Researcher: The target is the transcriptional regulator MntR from Bacillota: MTINESVENYLETILILSQKSPIVRSIDIATELNFKKSSVSVAMKNLREKEYITMTNEGYIHLTEAGQKIANMVYEKHTFLSGWLENLGVNDKTAAEDACRIEHVISNESFEAIKKYVNKNTRNINL

The starting binder is a nanobody, numbered sequentially rather than by an antibody scheme: QVQLQESGGGLVQAGGSLRLSCAAAGRTDDIFDMGWFRQAPGKEREFVGTMSLLFGKTYYADSVKGRFIISRDNAKNTVYLQMNSLKPEDTAVYYCAASDRYIRLTGNGDYWGQGTQVTVSS

This is the structural model for those sequences.
Amino acid sequence: MTINESVENYLETILILSQKSPIVRSIDIATELNFKKSSVSVAMKNLREKEYITMTNEGYIHLTEAGQKIANMVYEKHTFLSGWLENLGVNDKTAAEDACRIEHVISNESFEAIKKYVNKNTRNINL
Amino acid sequence: QVQLQESGGGLVQAGGSLRLSCAAAGRTDDIFDMGWFRQAPGKEREFVGTMSLLFGKTYYADSVKGRFIISRDNAKNTVYLQMNSLKPEDTAVYYCAASDRYIRLTGNGDYWGQGTQVTVSS
């Protein structure tokens, strides 16, 4: 797992949690990922130093514009890839796990090309 | 650009059912996800449910799971919200939204309809 892959995984998780609740804390992230809170705390410090997140005095985590951009990009890759694999007949658990593996390593160029191909072939299959 | 138009709102008794429609027109080939949101008076707009237009998978807010069903007409760019076992708490303006990114629509859509009023009387 590369440094960027770890960063992307945390940012995506923060984005997902923020859709469910206006408040995201390190404990919420640790619970979601089943990670130790100490490991998550170190990761949050790193993300703050990279200016991908901010934290309030209460410990509430917010994505910056830069963090949001990365999180959105990875979230779209995950959602699309897992959906595509399921549509091809892969069970839900395997599709999610493999999407998670692919989303952090596939280039944006390749992802966009796959997305266009699938969209065209899925919508127009009965022509 | 994409235009969304909701229809099917109205007054219904608690325990009743209502079906909303959302028709998409314009550059619909670029739309990957369509969904429903609602806003009660004095409250923030909240997510109701969404559907992937490519793969058909649906996701629902916990408050409506088992009661609301999203479906689509394969021959049309139309998504439906079948609302069953309606409660007074479901009273709201219901909005259709769409995204030109493949994401789960839970907060921000790229395109929004005008809204349709649903009122559930006790």

Where does it sit?

Modeller: On a mostly helical surface. The binder's CDR1 meets target N119 and R123, CDR2 covers the patch around F80 and W84, and CDR3 lies against Y75 and E76. All the complexes are modelled, so every binding outcome is a prediction, not a measurement.

Researcher: The first mutant combines I31L, F32Y and L54V. In CDR1, I31 makes a backbone hydrogen bond to target R123, and F32 rests on N119. In CDR2, L54 touches F80, N119, T122 and R123. In which direction do these replacements push binding?

Modeller: Nowhere much, by prediction, so the start remains the running best. L31 keeps the backbone bond, Y32 adds target K115, and the shorter V54 retains only N119 and T122. Gains and losses may cancel.

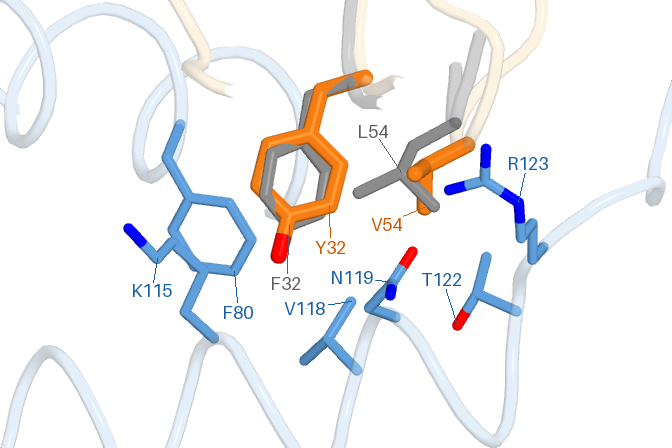
L54V and F32Y near target F80, K115, N119 and R123, with old side chains gray, new ones orange and target residues blue. Here and below, any dashes link polar atoms that lie close in one sampled model; the description keeps to bonds found in a majority of the models.

Researcher: How do F32Y and L54V, without the change at 31, compare with the running best?

Modeller: They are predicted to outperform it, and both carry forward. Again Y32 reaches target K115 and V54 touches N119 and T122, while binder K57 stops packing against E86. Tyrosine may suit this polar edge, though either replacement could be responsible. Leucine at 31 apparently offsets the gain here, for reasons the contacts don't show.

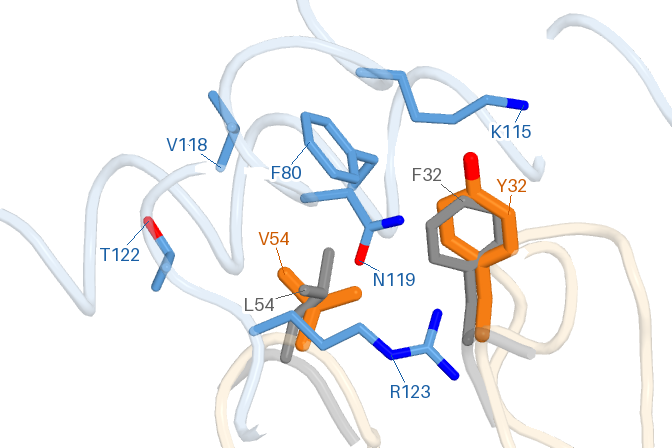
L54V and F32Y beside target K115, N119 and T122.

Researcher: Next come I31L and R101N. I31 has its backbone bond to target R123, and R101, in CDR3, grazes N72 and E76. Does the binder hold on any differently?

Modeller: Yes, its predicted hold weakens, so neither is kept. No reliable placement emerges. Losing a positive charge near acidic E76 might matter, but I31L is also a suspect.

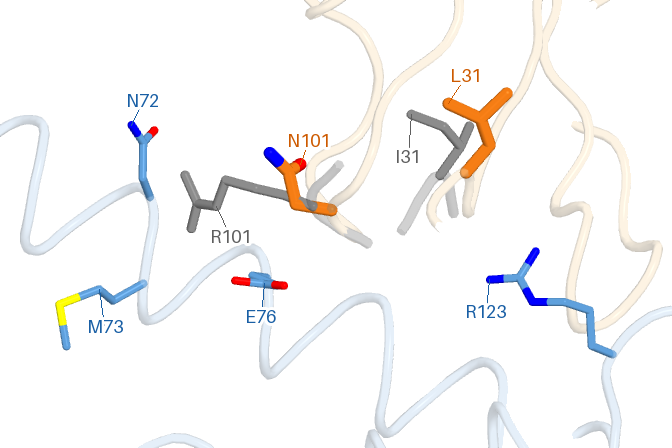
R101N and I31L with target N72, E76 and R123.

Researcher: D33, in CDR1, has no consistent contact with the target. What happens with D33M?

Modeller: Predicted binding improves, and this becomes the running best. M33 has no consistent contact either, so the interface doesn't explain it. Removing a charge could help the loop settle.

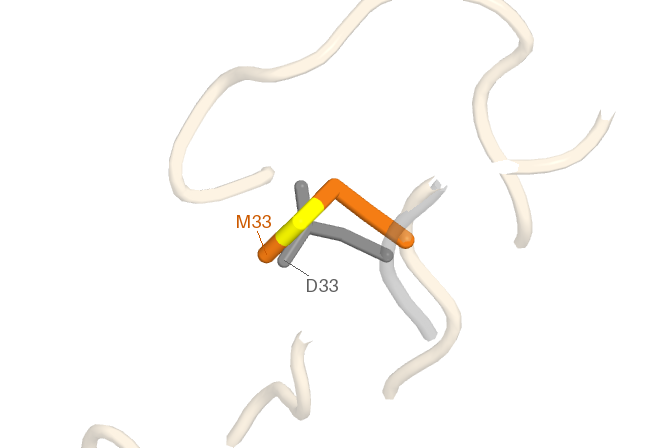
D33M, with no target residue close enough to draw.

Researcher: Now V54S and T106S. V54 currently packs against target V118, N119 and T122, with a backbone bond to N126. T106, in CDR3, has no stable partner here. Which way does binding move?

Modeller: Downward in the prediction, so both are dropped. S54 hydrogen-bonds to N119 and touches T122 but loses V118 and N126, while S106 brushes Q19. Binder L53 and F55 also lose contact with R123 and T122, respectively. A new hydrogen bond may not repay the lost nonpolar packing.

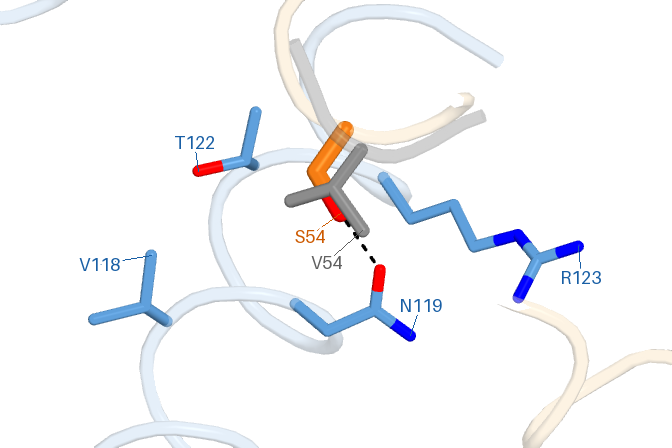
V54S among target V118, N119, T122 and R123.

Researcher: In CDR3, Y102 lies against target E76, T79 and F80, its backbone bonded to E76. I103 touches Y75 and E76. How do Y102K and I103V measure up?

Modeller: They are expected to fall far below the running best, which stays. The model cannot place this mutant confidently. Lysine lacks a flat ring to lay against F80, and valine shortens the reach toward Y75; either could be costly.

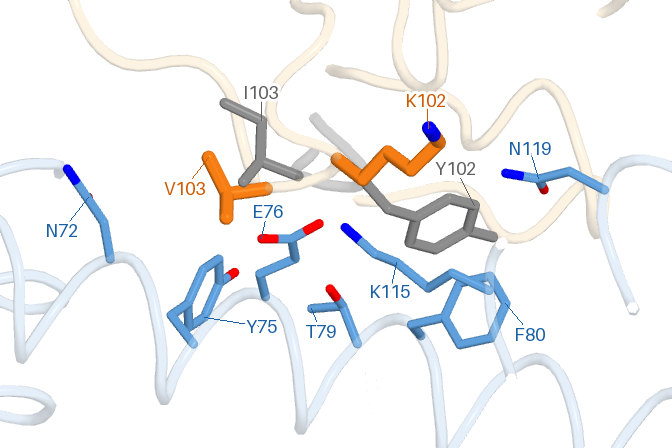
Y102K and I103V near target Y75, E76, T79 and F80.

Researcher: Suppose we swap in Y32Q and Y102F. Y32 contacts target K115 and N119, and Y102 sits on E76, T79 and F80. Is the hold any different?

Modeller: Yes, it is predicted to be far weaker, with no dependable pose, and we keep neither. Position 102 still has a ring, so its hydroxyl may matter, or the damage may come from losing the ring at 32.

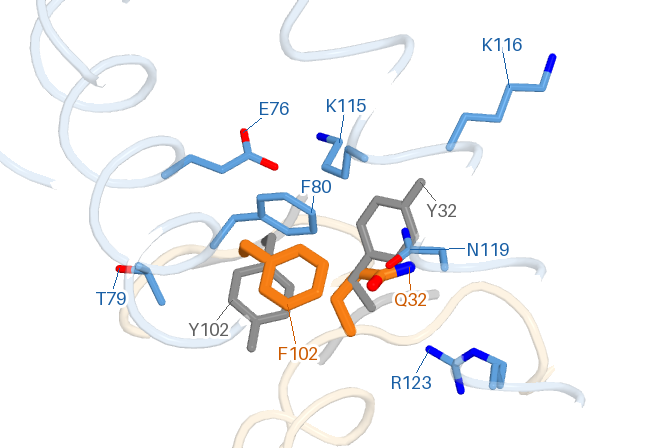
Y102F and Y32Q with target E76, F80, K115 and N119.

Researcher: In CDR2, L53 touches target R123, V54 touches V118, N119 and T122, and F55 nestles among F80, G83, W84, N87, V118 and T122. What comes of L53G, V54I and F55V?

Modeller: Computed binding gets much weaker, and the running best stands. The pose is uncertain. Valine probably cannot fill the space phenylalanine occupies, and glycine may loosen the loop, but their effects can't be separated from that of V54I.

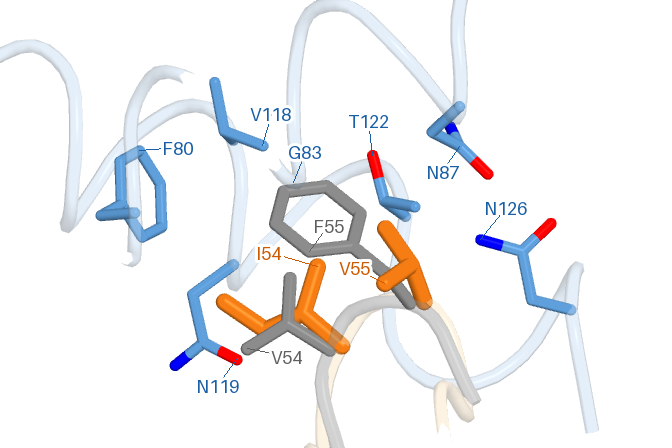
F55V and V54I, laid onto the earlier design's pose, near target F80, N87, V118 and T122.

Researcher: Take F55L, at that same patch around target F80 and W84, with I103L, where isoleucine meets Y75 and E76. Where do they push binding?

Modeller: Sharply downward, the model predicts, so they are set aside. It finds no convincing arrangement. Both replacements stay hydrophobic, which suggests that shape counts too: a flat ring at 55, branching near the backbone at 103, or both.

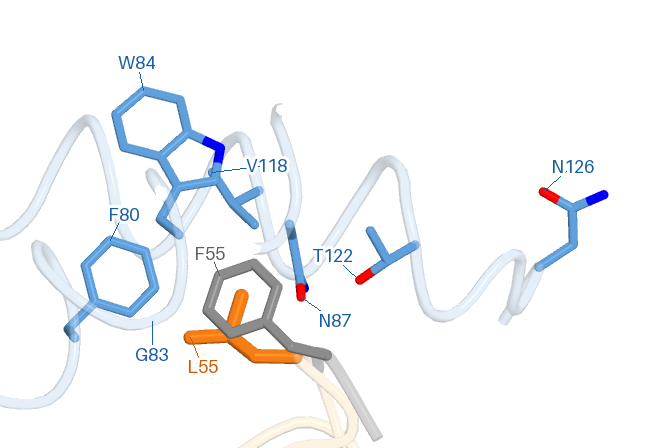
F55L facing target F80, G83, W84 and N87.

Researcher: How do D29N, Y32R and Y102A compare with the running best? In CDR1, the backbone of D29 bonds to target N119 and R123, and Y32 touches K115 and N119. Y102 covers E76, T79 and F80.

Modeller: They are predicted to underperform it by a wide margin, with no trustworthy pose, and none is retained. Alanine removes most of the packing surface at 102, while arginine at 32 and the loss of aspartate make CDR1 more positive beside K115 and R123. Each could contribute.

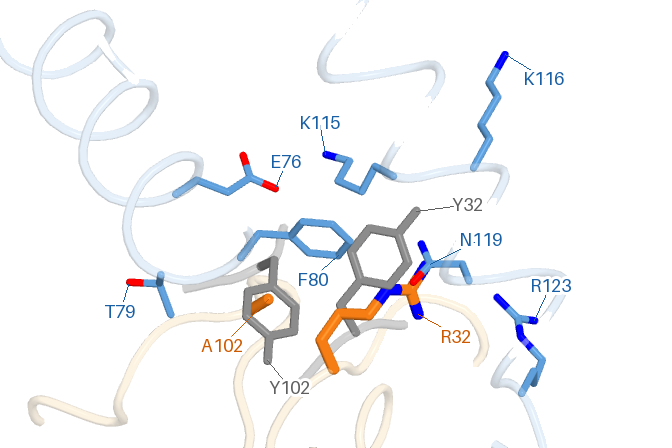
Y102A and Y32R near target E76, F80, K115 and R123.

Researcher: L53 leans on target R123, and V54 on V118, N119 and T122. With L53F and V54D, does the grip change?

Modeller: Yes, the predicted grip is much poorer, so the running best is unchanged. No credible pose appears. Aspartate would put a charge against nonpolar V118, plausibly a harsher version of the problem with serine. The bulkier F53 might also crowd the loop.

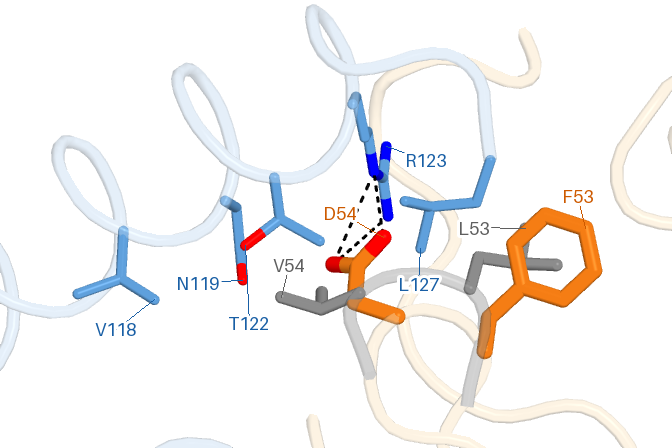
V54D and L53F beside target V118, T122 and R123.

Researcher: Neither D100 nor T106, both in CDR3, keeps a regular target contact. What happens if we go with D100E and T106I?

Modeller: Modelled binding improves, and both join the running best. E100 only skims target E76 and K115, and I106 has no lasting partner. That leaves the gain unexplained, though an effect on loop shape is possible.

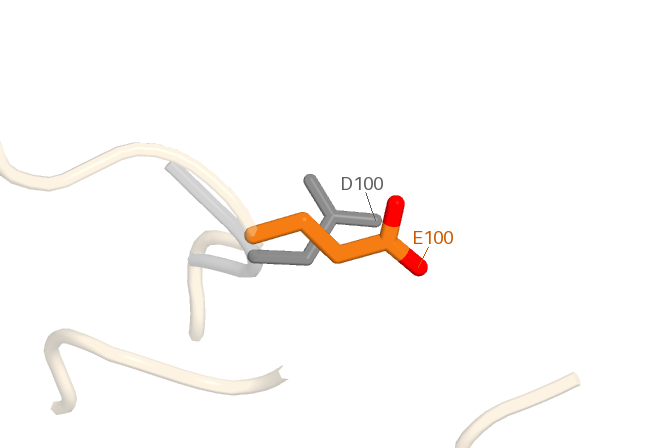
D100E, with no target residue near enough to show.

Researcher: Consider I31L, R101N and R104F. I31 bonds through its backbone to target R123, R101 now packs against N72, and R104, in CDR3, just brushes Y75. In which direction does binding go?

Modeller: Upward, by prediction, and all three carry forward. L31 keeps the backbone bond, N101 packs against E76, and F104 still only brushes Y75. The pose shifts: binder Y32 trades K115 for R123, Y102 picks up K115, and K57 packs against E86 again, while CDR1 loses two backbone bonds. I31L with R101N did worse earlier, so the difference may lie in R104F, the replacements adopted since, or their combination.

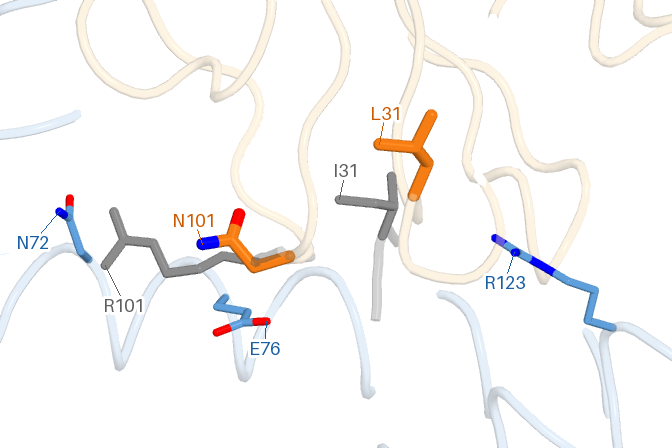
R101N and I31L near target N72, E76 and R123.

Researcher: How do L31I, F55M and N101D fare against the running best? L31 has the backbone bond to target R123, F55 fills the patch from F80 and W84 across to V118 and T122, and N101 touches E76.

Modeller: They are expected to underperform it and are not adopted. I31 keeps the bond. M55 gains a backbone bond to N87 but loses V118 and T122, and D101 brings a negative charge close to E76. Incomplete packing and repulsion probably outweigh the new contacts that binder M33, K57 and Y59 make around T79 and G83.

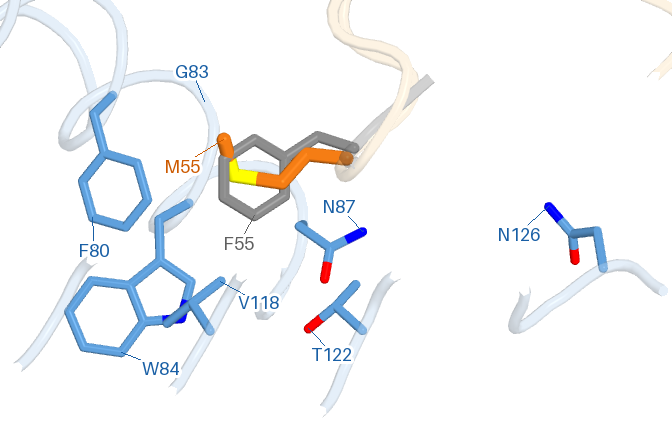
F55M among target F80, W84, N87, V118 and T122.

Researcher: Y32 now hydrogen-bonds to target N119 and packs against it and R123. In CDR2, K57 forms a salt bridge with E86, and Y59 grazes T79. Do Y32R, K57H and Y59M alter the hold?

Modeller: Yes, the computed hold is far weaker, so they are discarded. R32 keeps only packing against N119. H57 touches G83 and E86, with a hydrogen bond in place of the salt bridge, and M59 still grazes T79. Binder L31, V54 and F55 also lose contacts. Weaker charge pairing at E86 and a positive charge near R123 are plausible causes.

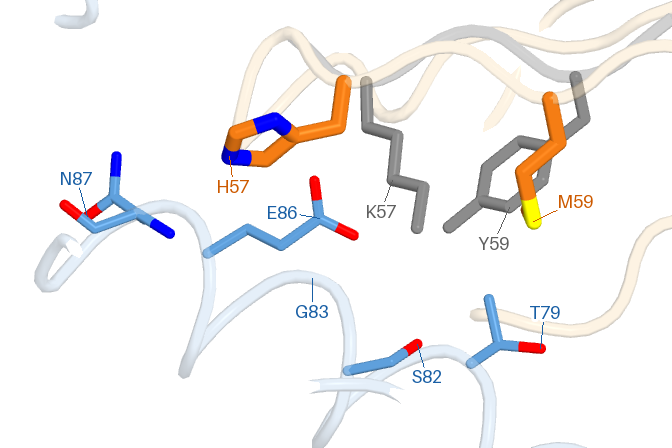
K57H and Y59M near target T79, G83 and E86.

Researcher: Which design is best overall?

Modeller: The one carrying I31L, F32Y, D33M, L54V, D100E, R101N, R104F and T106I. It has a confidently modelled interface and is predicted to bind far better than the start: QVQLQESGGGLVQAGGSLRLSCAAAGRTDDLYMMGWFRQAPGKEREFVGTMSLVFGKTYYADSVKGRFIISRDNAKNTVYLQMNSLKPEDTAVYYCAASENYIFLIGNGDYWGQGTQVTVSS

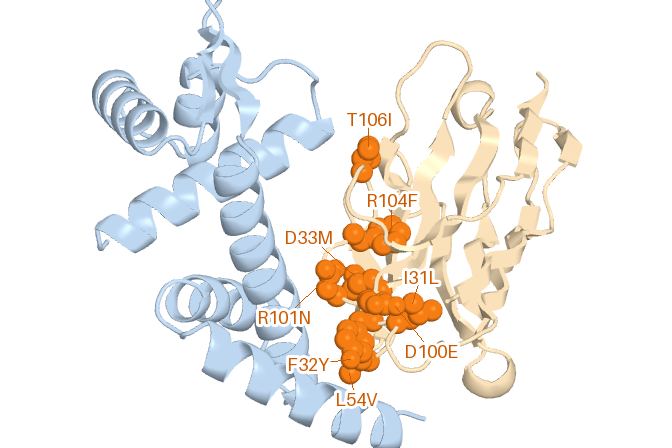
The final complex, with the target pale blue, the binder pale orange and side chains that differ from the start as orange spheres.

Researcher: So what does this target want from a binder?

Modeller: The predictions favor two aromatic anchors: binder F55 against target F80, W84 and V118, and Y102 across E76, T79 and F80, with a hydrogen bond to N119. Around them, they favor tyrosine at 32 by N119 and R123, a compact hydrophobic residue at 54, lysine at 57 paired with E86, and isoleucine at 103 against Y75. Backbone bonds from 29 and 31 to R123 secure one edge. At the other, L105 packs against L15, Q19 and Y75, the backbone of I106 bonds to Q19, and N108 bonds to N72.

They disfavor mutants that replace either anchor, make 54 polar, or put arginine at 32 or aspartate at 101, near like charges on the target. Those replacements all came with others, so each warning is an inference. Positions with little direct contact also deserve attention, as the predicted gain from D33M shows.